# Fitting a helical minibinder to a DUF2384 domain-containing protein

The site on this DUF2384 domain-containing protein posed a problem of shape and polarity. A binder had to cover an uneven stretch of nonpolar side chains without stripping water from nearby charged groups and leaving them unpaired. The starting design, a 63-residue minibinder, laid its first helix along the site and touched one edge with its second.

Target sequence: MDHWLEVLRHFGLKASAAAGSSFRQVREAMRLGVPRGAFEQLRADLGVSTEELAEILGIPTRTLARRTERFKPDESERLLRVGSVVAKAADVLEDPVAARRWMTQPKRALGGLTPLRCCDTEIGAREVEALLGRIEHGVFS

Starting binder sequence: MSEKYKGFSRFFLVILLFWFKIALLTFKEAGDNSERTKRIIKFLEEQIEEIEEAIKEKKEAMQ

Structure prediction before any mutation:
Amino acid sequence: MDHWLEVLRHFGLKASAAAGSSFRQVREAMRLGVPRGAFEQLRADLGVSTEELAEILGIPTRTLARRTERFKPDESERLLRVGSVVAKAADVLEDPVAARRWMTQPKRALGGLTPLRCCDTEIGAREVEALLGRIEHGVFS
Amino acid sequence: MSEKYKGFSRFFLVILLFWFKIALLTFKEAGDNSERTKRIIKFLEEQIEEIEEAIKEKKEAMQ
Repeated sequence: MDHWLEVLRHFGLKASAAAGSSFRQVREAMRLGVPRGAFEQLRADLGVSTEELAEILGIPTRTLARRTERFKPDESERLLRVGSVVAKAADVLEDPVAARRWMTQPKRALGGLTPLRCCDTEIGAREVEALLGRIEHGVFS
Repeated sequence: MSEKYKGFSRFFLVILLFWFKIALLTFKEAGDNSERTKRIIKFLEEQIEEIEEAIKEKKEAMQ
């Protein structure tokens, strides 16, 4: 299971009961399926092709063509994983344009892969988050 | 500022904001006019506003 379920369990169990109902709505949304528009928004934010983002999400081209309205639950969770990393990058770098560039440029710390490419697996996404954490701790102002 | 979000780091609040925005979009585009769906949308809009306020406060404290 991915990083998000572990984070949700940790904070959801320690938060108030009121916060628990908020997480139920996110879970229900994943079961309904994230709409096609969310994919298009993420693609635009990253400045990448439909084919490239689909590859990162592990969605074959034929499958993507059939997703005219919404994605299946597992596809939706993968979109949430990638989008969360992009959101973290934008927050750490304090600039969406800088985040886009950072996500799409190769990094020696990632073995020459782009951060976006690393997000095609859960382990890779965790490596990118760790790299962002090191960048954040090195910036003080 | 909302009490339910005070205990979260700014980093985690950014994740929650993204999650709730995606959930909001999902329910809005479900095409369901039910009163239940309308209440969920309103609830999510309220949570997004509260999380945005919490993030703003934490950014101000860091500046």

All structures and outcomes here were computed predictions, untested by experiment. Each step made one or more substitutions in the working design, meaning the best binder found up to that point, and was judged against it.

## The central helix and its nonpolar bed

Step 1 paired Thr26Ile with Leu44His. Binder Thr26 lay against target Ala29, Leu32 and Pro35, while binder Leu44 only grazed target Gln25. Predicted binding was reduced, and the variant could not be placed reliably. Isoleucine may have crowded the site, or histidine may have disturbed the binder's own packing.

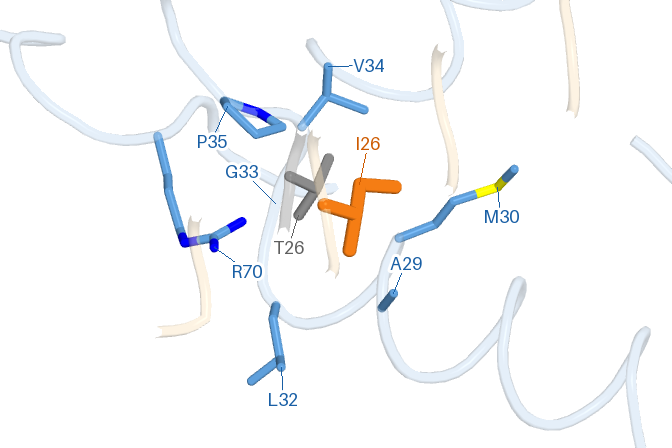
Thr26Ile near target Ala29, Leu32 and Pro35, with the old side chain gray, the new one orange and target residues blue. These views use one predicted model apiece and draw its polar contacts as dashes; some don't hold up in repeat predictions, and the text doesn't count them.

Step 2 tried Ile15Tyr, at a position resting against target Lys88. The predicted effect was negative. The new contacts were uncertain, but a long, rigid ring may have fitted less easily beside the lysine than a compact aliphatic group.

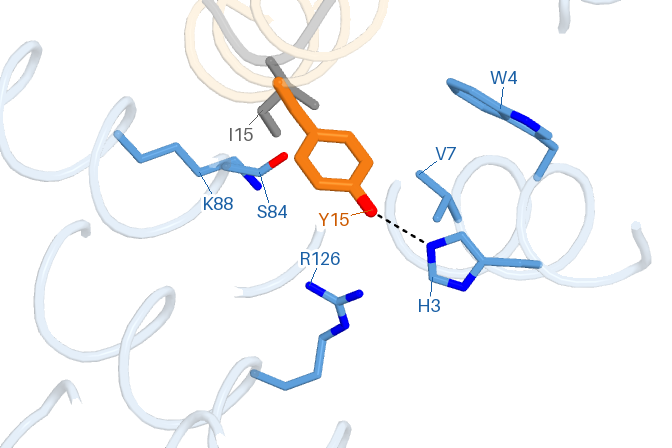
Ile15Tyr with target Trp4, Ser84 and Lys88.

In step 3, Trp19Val replaced a large ring that touched target Trp4, Leu8, Phe23, Val26 and Leu80 and hydrogen-bonded to target Ser84. Predicted binding was essentially unchanged, so the starting design stayed. Valine retained only target Val26, suggesting that tryptophan's broad contact had brought little net benefit.

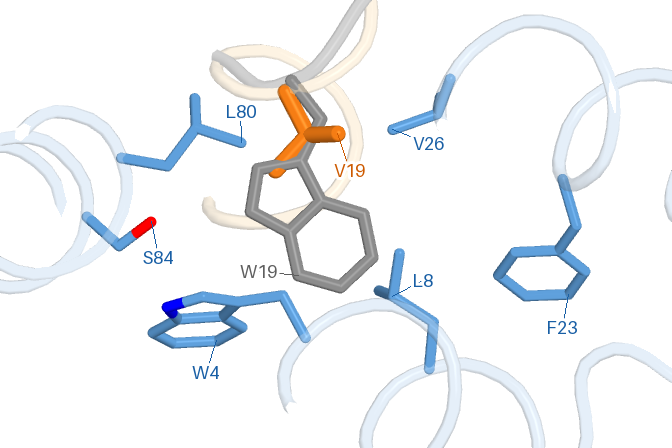
Trp19Val among target Trp4, Phe23, Val26 and Ser84.

Step 4 replaced the same tryptophan, with the same neighbours, through Trp19Ala. Predicted affinity was higher, and this became the working design. Alanine touched target Trp4 and Val26, and binder Phe12 now reached target Val7, Leu8 and Leu13 as well as target Phe11. Perhaps a methyl group let the helix settle in a way that neither tryptophan nor branched valine allowed. Alanine's strong preference for helices could also have helped.

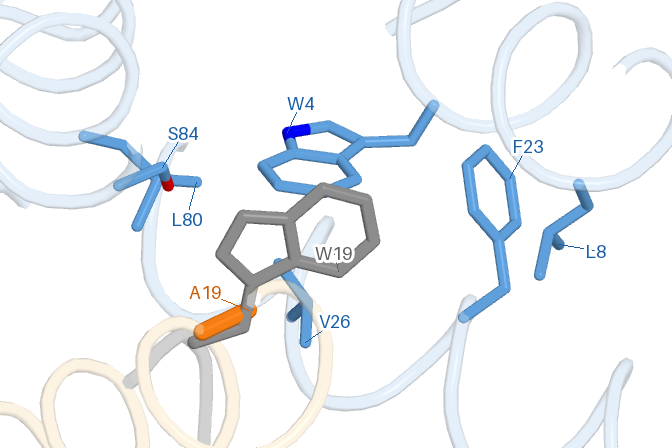
Trp19Ala among target Trp4, Leu8, Val26 and Leu80.

Step 5 combined Ile22Phe and Ala23Phe. The isoleucine had met target Val34 and Leu80, and the alanine target Val26. Predicted binding was greatly reduced, with no dependable arrangement of the complex. The added rings probably exceeded the available space, though their effects could not be separated.

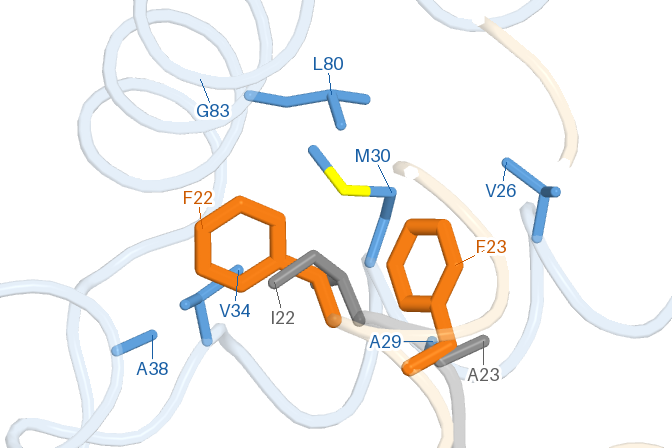
Ile22Phe and Ala23Phe beside target Val26, Val34 and Leu80.

Step 6 made Ala23Tyr alone, again opposite target Val26. The predicted effect was strongly negative, and the binder's position became uncertain. Alanine likely marked a close approach between the proteins, with no room for an aromatic ring.

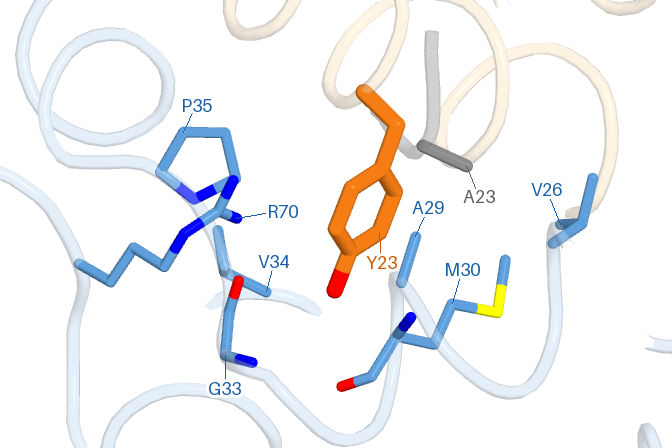
Ala23Tyr near target Val26, Ala29 and Met30.

## Toward the ends of the binding helix

Step 7 introduced Phe27Ser, where the ring had spread over target Gln25, Glu28, Ala29 and Leu32. Predicted affinity was much lower. No trustworthy contacts emerged, but serine was presumably too short and polar to cover this patch, where even the polar residues offered carbon stems for a ring to lie on.

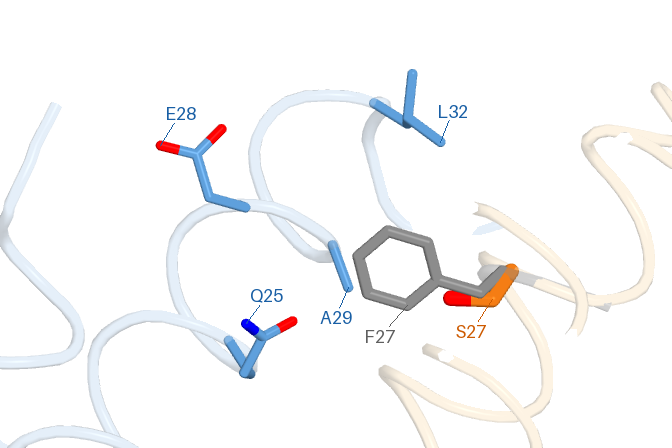
Phe27Ser facing target Gln25, Glu28, Ala29 and Leu32.

Step 8 brought together Phe11Val, Phe12Leu and Ala19Val. Binder Phe11 had touched the target's own Phe11 and Lys88; binder Phe12, target Val7, Leu8, Phe11 and Leu13; and binder Ala19, target Trp4 and Val26. Predicted binding was reduced.

Binder Val11 kept target Lys88, binder Leu12 met target Gly12 and Leu13, and binder Val19 added target Leu80. Elsewhere, binder Phe8 lost target Leu13, binder Ile15 traded target Trp4 for target Phe11, and binder Thr26 regained target Pro35. Lost aromatic coverage or renewed bulk at position 19 could each have contributed.

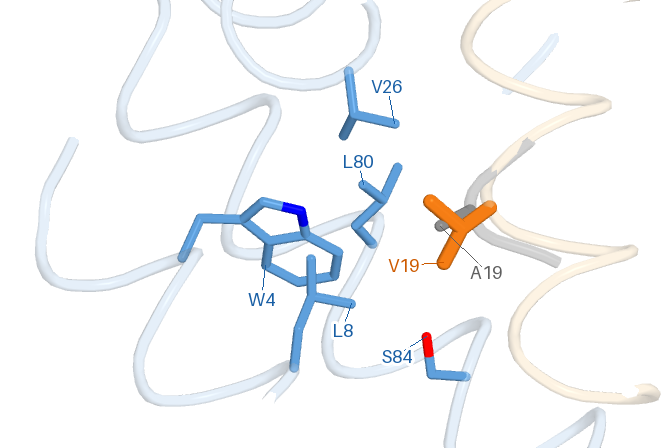
Ala19Val with target Trp4, Val26 and Leu80.

Step 9 made Phe12Ile, Leu25Phe and Thr26Ser. The old residues had contacted, respectively, the patch around target Leu8 and Leu13, target Pro35 and Ala38, and target Ala29 and Leu32. A large negative effect was predicted, without a clear binding geometry. Reshaping several packing sites at once may have spoiled the fit.

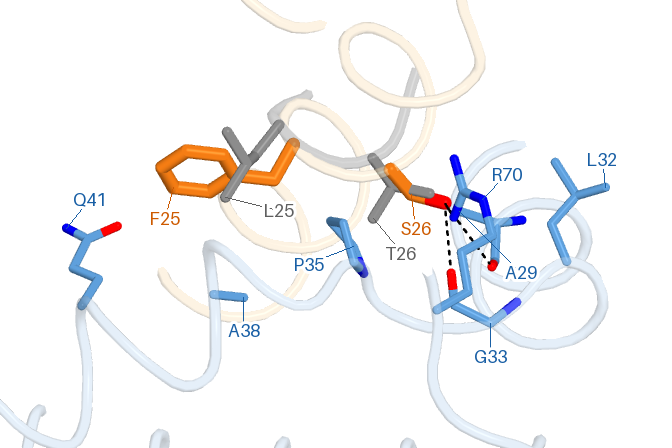
Thr26Ser and Leu25Phe near target Ala29, Leu32, Pro35 and Ala38.

Step 10 combined Phe8Leu, Phe11Met and Phe18Glu. Binder Phe8 had touched target Leu13, binder Phe11 target Phe11 and Lys88, and binder Phe18 target Leu80, Gly83, Ser84 and Ala87. Predicted affinity was far lower, and the modelled placement was unreliable. Burying a carboxylate on the flat surface that the Phe18 ring had covered was a plausible cost, although that substitution was not isolated.

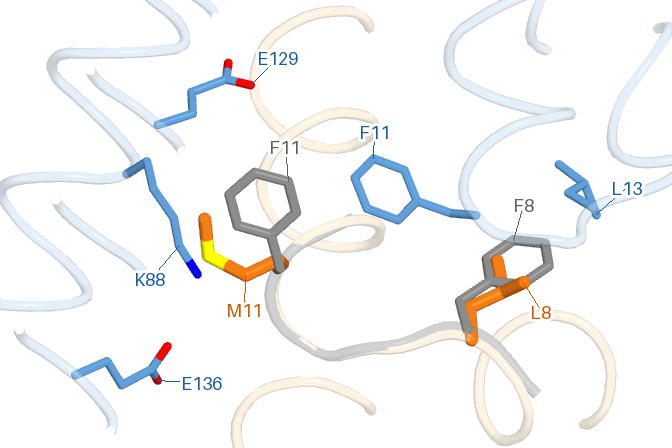
Phe11Met and Phe8Leu near target Phe11, Leu13 and Lys88, with the variant superimposed on the earlier design's pose.

## The polar borders of the site

Step 11 tried Arg10Tyr with Phe43Leu. The arginine had formed salt bridges with target Asp91 and Glu136, and the phenylalanine had leaned on target Gln25. Predicted binding was sharply reduced, leaving the new interface unresolved. Tyrosine could not offer the acidic residues a positive charge, a likely penalty, though the second-helix substitution may also have mattered.

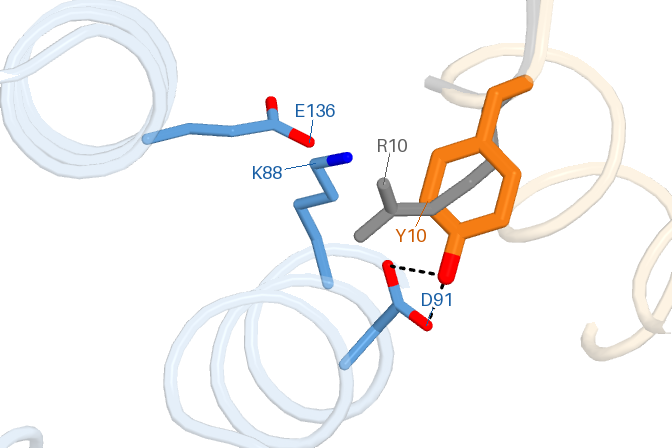
Arg10Tyr beside target Lys88, Asp91 and Glu136.

In step 12, Phe27Ile replaced the ring lying over target Gln25, Glu28, Ala29 and Leu32. The predicted effect was strongly negative, and no convincing complex formed in the model. Together with the serine result, this suggested that nonpolar character alone was insufficient and that the ring's reach and flatness mattered.

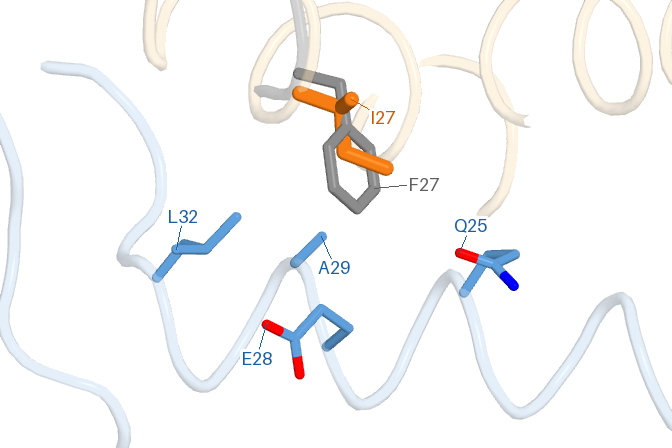
Phe27Ile facing target Gln25, Glu28, Ala29 and Leu32.

Step 13 paired Phe11Tyr, at the contact with target Phe11 and Lys88, with Val14Asp, where valine had touched target Ala87 and Asp91. Predicted affinity was much lower. The contacts could not be read with confidence, but the new aspartate may have been repelled by target Asp91. The tyrosine's share remained unknown.

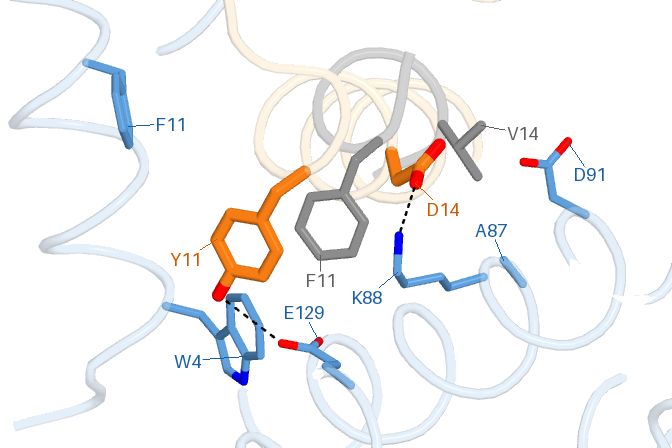
Phe11Tyr and Val14Asp near target Phe11, Ala87, Lys88 and Asp91.

Step 14 combined Ser9Glu and Phe20Tyr. The serine, in a loop, had only brushed target Phe11, while the ring lay against target Ser22 and Val26. Predicted binding was improved, and both substitutions joined Ala19 in the working design.

Binder Tyr20 kept the same neighbours, binder Glu9 had no persistent target contact, and binder Phe12 lost target Val7. These contacts did not explain the gain. A hydroxyl near target Ser22, or a glutamate favoring the start of the binder helix, might have helped.

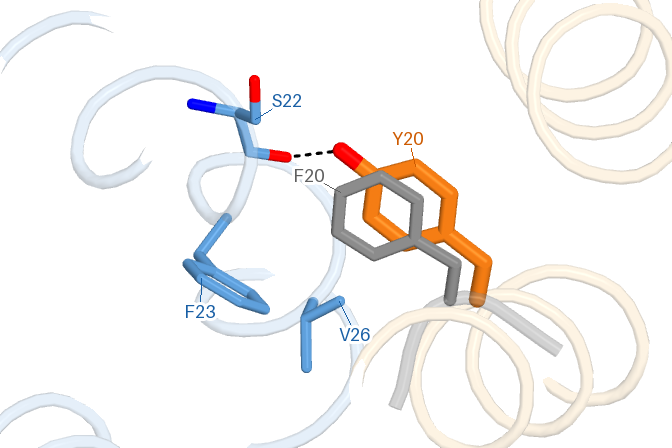
Phe20Tyr with target Ser22, Phe23 and Val26.

Step 15 made Ala23Leu, Glu29Ile and Lys59Ala. In the working design, the alanine touched target Val26, the glutamate touched target Pro35, and the lysine formed a salt bridge with target Asp91. The predicted effect was large and negative, with the binder's location in doubt. Crowding at position 23 would have matched the earlier aromatic variants, but the other substitutions could not be excluded as causes.

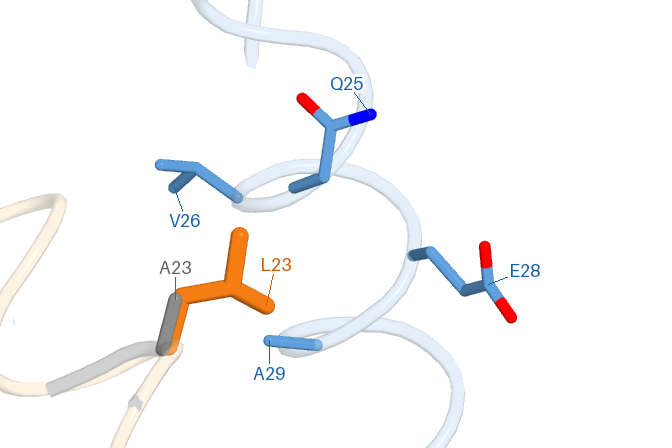
Ala23Leu near target Gln25, Val26 and Ala29, with the variant superimposed on the earlier design's pose.

Step 16 introduced Leu16Phe, Phe27Ile and Arg36Tyr. The leucine had met target Phe23, the phenylalanine had covered the patch around target Ala29, and the arginine had paired with target Glu28. Predicted binding was greatly reduced, and the interface was poorly defined. Phe27Ile alone had already been costly and may have sufficed here, with the missing salt bridge a possible further burden.

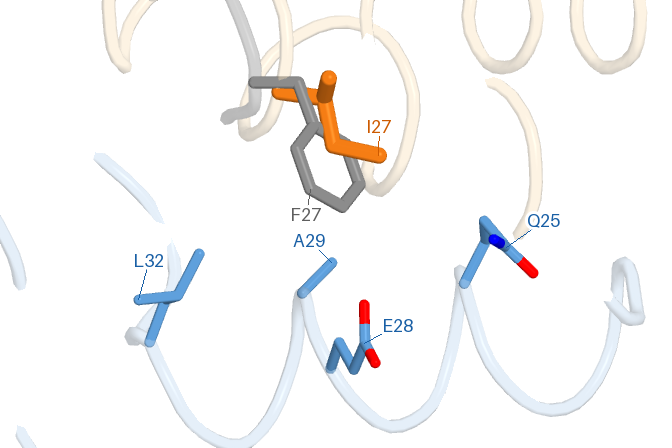
Phe27Ile with target Gln25, Glu28, Ala29 and Leu32.

## The surface around target Leu80 and the adjoining loops

Step 17 combined Phe18Gly, Ile22Val and Phe27Glu. Binder Phe18 had covered target Leu80, Gly83, Ser84 and Ala87; binder Ile22, target Val34 and Leu80; and binder Phe27, the patch around target Ala29. Predicted affinity was far lower.

The binder adopted a different pose, in which its Gly18 skimmed target Arg70, its Val22 touched target Ala29, and its Glu27 contacted and hydrogen-bonded to target Gln25. Removing so much nonpolar surface probably undid the original fit, and glycine may also have loosened the helix.

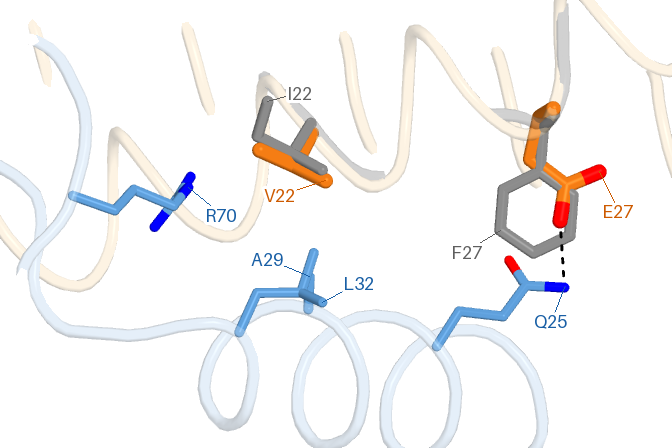
Phe27Glu and Ile22Val near target Gln25, Ala29 and Arg70, with the earlier binder superimposed on the variant's pose.

Step 18 made Phe11Ser, Ile22Leu and Glu29Ser. By then binder Phe11 touched target Lys88, Val92 and Glu136, binder Ile22 target Val34 and Leu80, and binder Glu29 target Pro35. The predicted effect was positive, and all three were carried forward.

Binder Leu22 kept its predecessor's partners and also reached target Met30 and Leu79. Binder Ser29 retained target Pro35 and made backbone and side-chain hydrogen bonds with target Arg70, while binder Ser11 had only glancing contact with target Lys88, Asp91 and Glu136. Leucine, branching farther from the backbone, may have filled the pocket better, and the hydrogen bonds may have secured its edge, but no substitution could be credited alone.

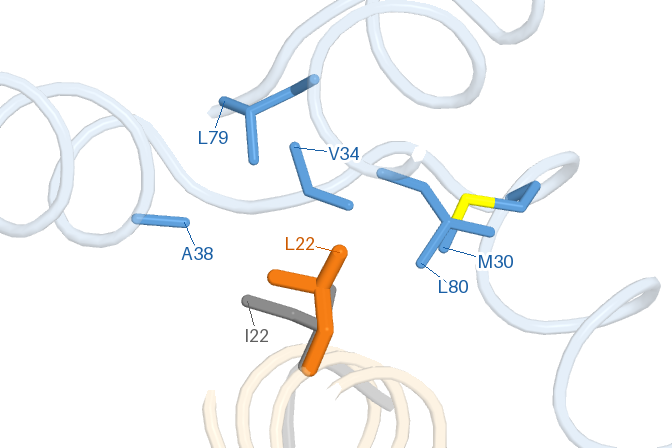
Ile22Leu among target Met30, Val34, Leu79 and Leu80.

## The interface as a whole

The best design came from step 18 and carried Ser9Glu, Phe11Ser, Trp19Ala, Phe20Tyr, Ile22Leu and Glu29Ser. Its predicted binding was greatly improved over the start, and its interface was modelled with confidence.

Final binder sequence: MSEKYKGFERSFLVILLFAYKLALLTFKSAGDNSERTKRIIKFLEEQIEEIEEAIKEKKEAMQ

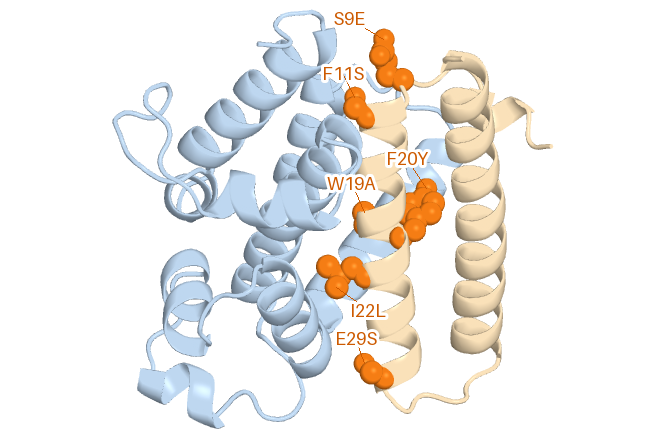
The final complex, with the target pale blue, the binder pale orange and side chains that differ from the start as orange spheres.

The predictions favored a nonpolar helical face with large and small side chains in particular places. Phenylalanine suited binder position 27, over target Ala29 and Leu32, and apparently position 18, over target Gly83 and Ala87. Alanine was preferred at binder positions 19 and 23, opposite target Val26. Binder Leu22 occupied the pocket by target Met30 and Leu79, while binder Phe8, Phe12, Val14, Ile15, Leu25 and Thr26 extended the packing. The clearest evidence concerned positions 15, 19, 23 and 27, which were changed singly.

At the borders, the favored design supplied polar partners: binder Arg10 for target Asp91 and Glu136, binder Arg36 for target Glu28, and binder Ser29 for target Arg70. In the final model, binder Tyr20 also hydrogen-bonded to target Ser22. The predictions argued against bulk at binder position 23, tyrosine at 15 and losing the ring at 27. More tentatively, since these came in combinations, they disfavored acidic residues at 14 or 18 and the removal of either arginine.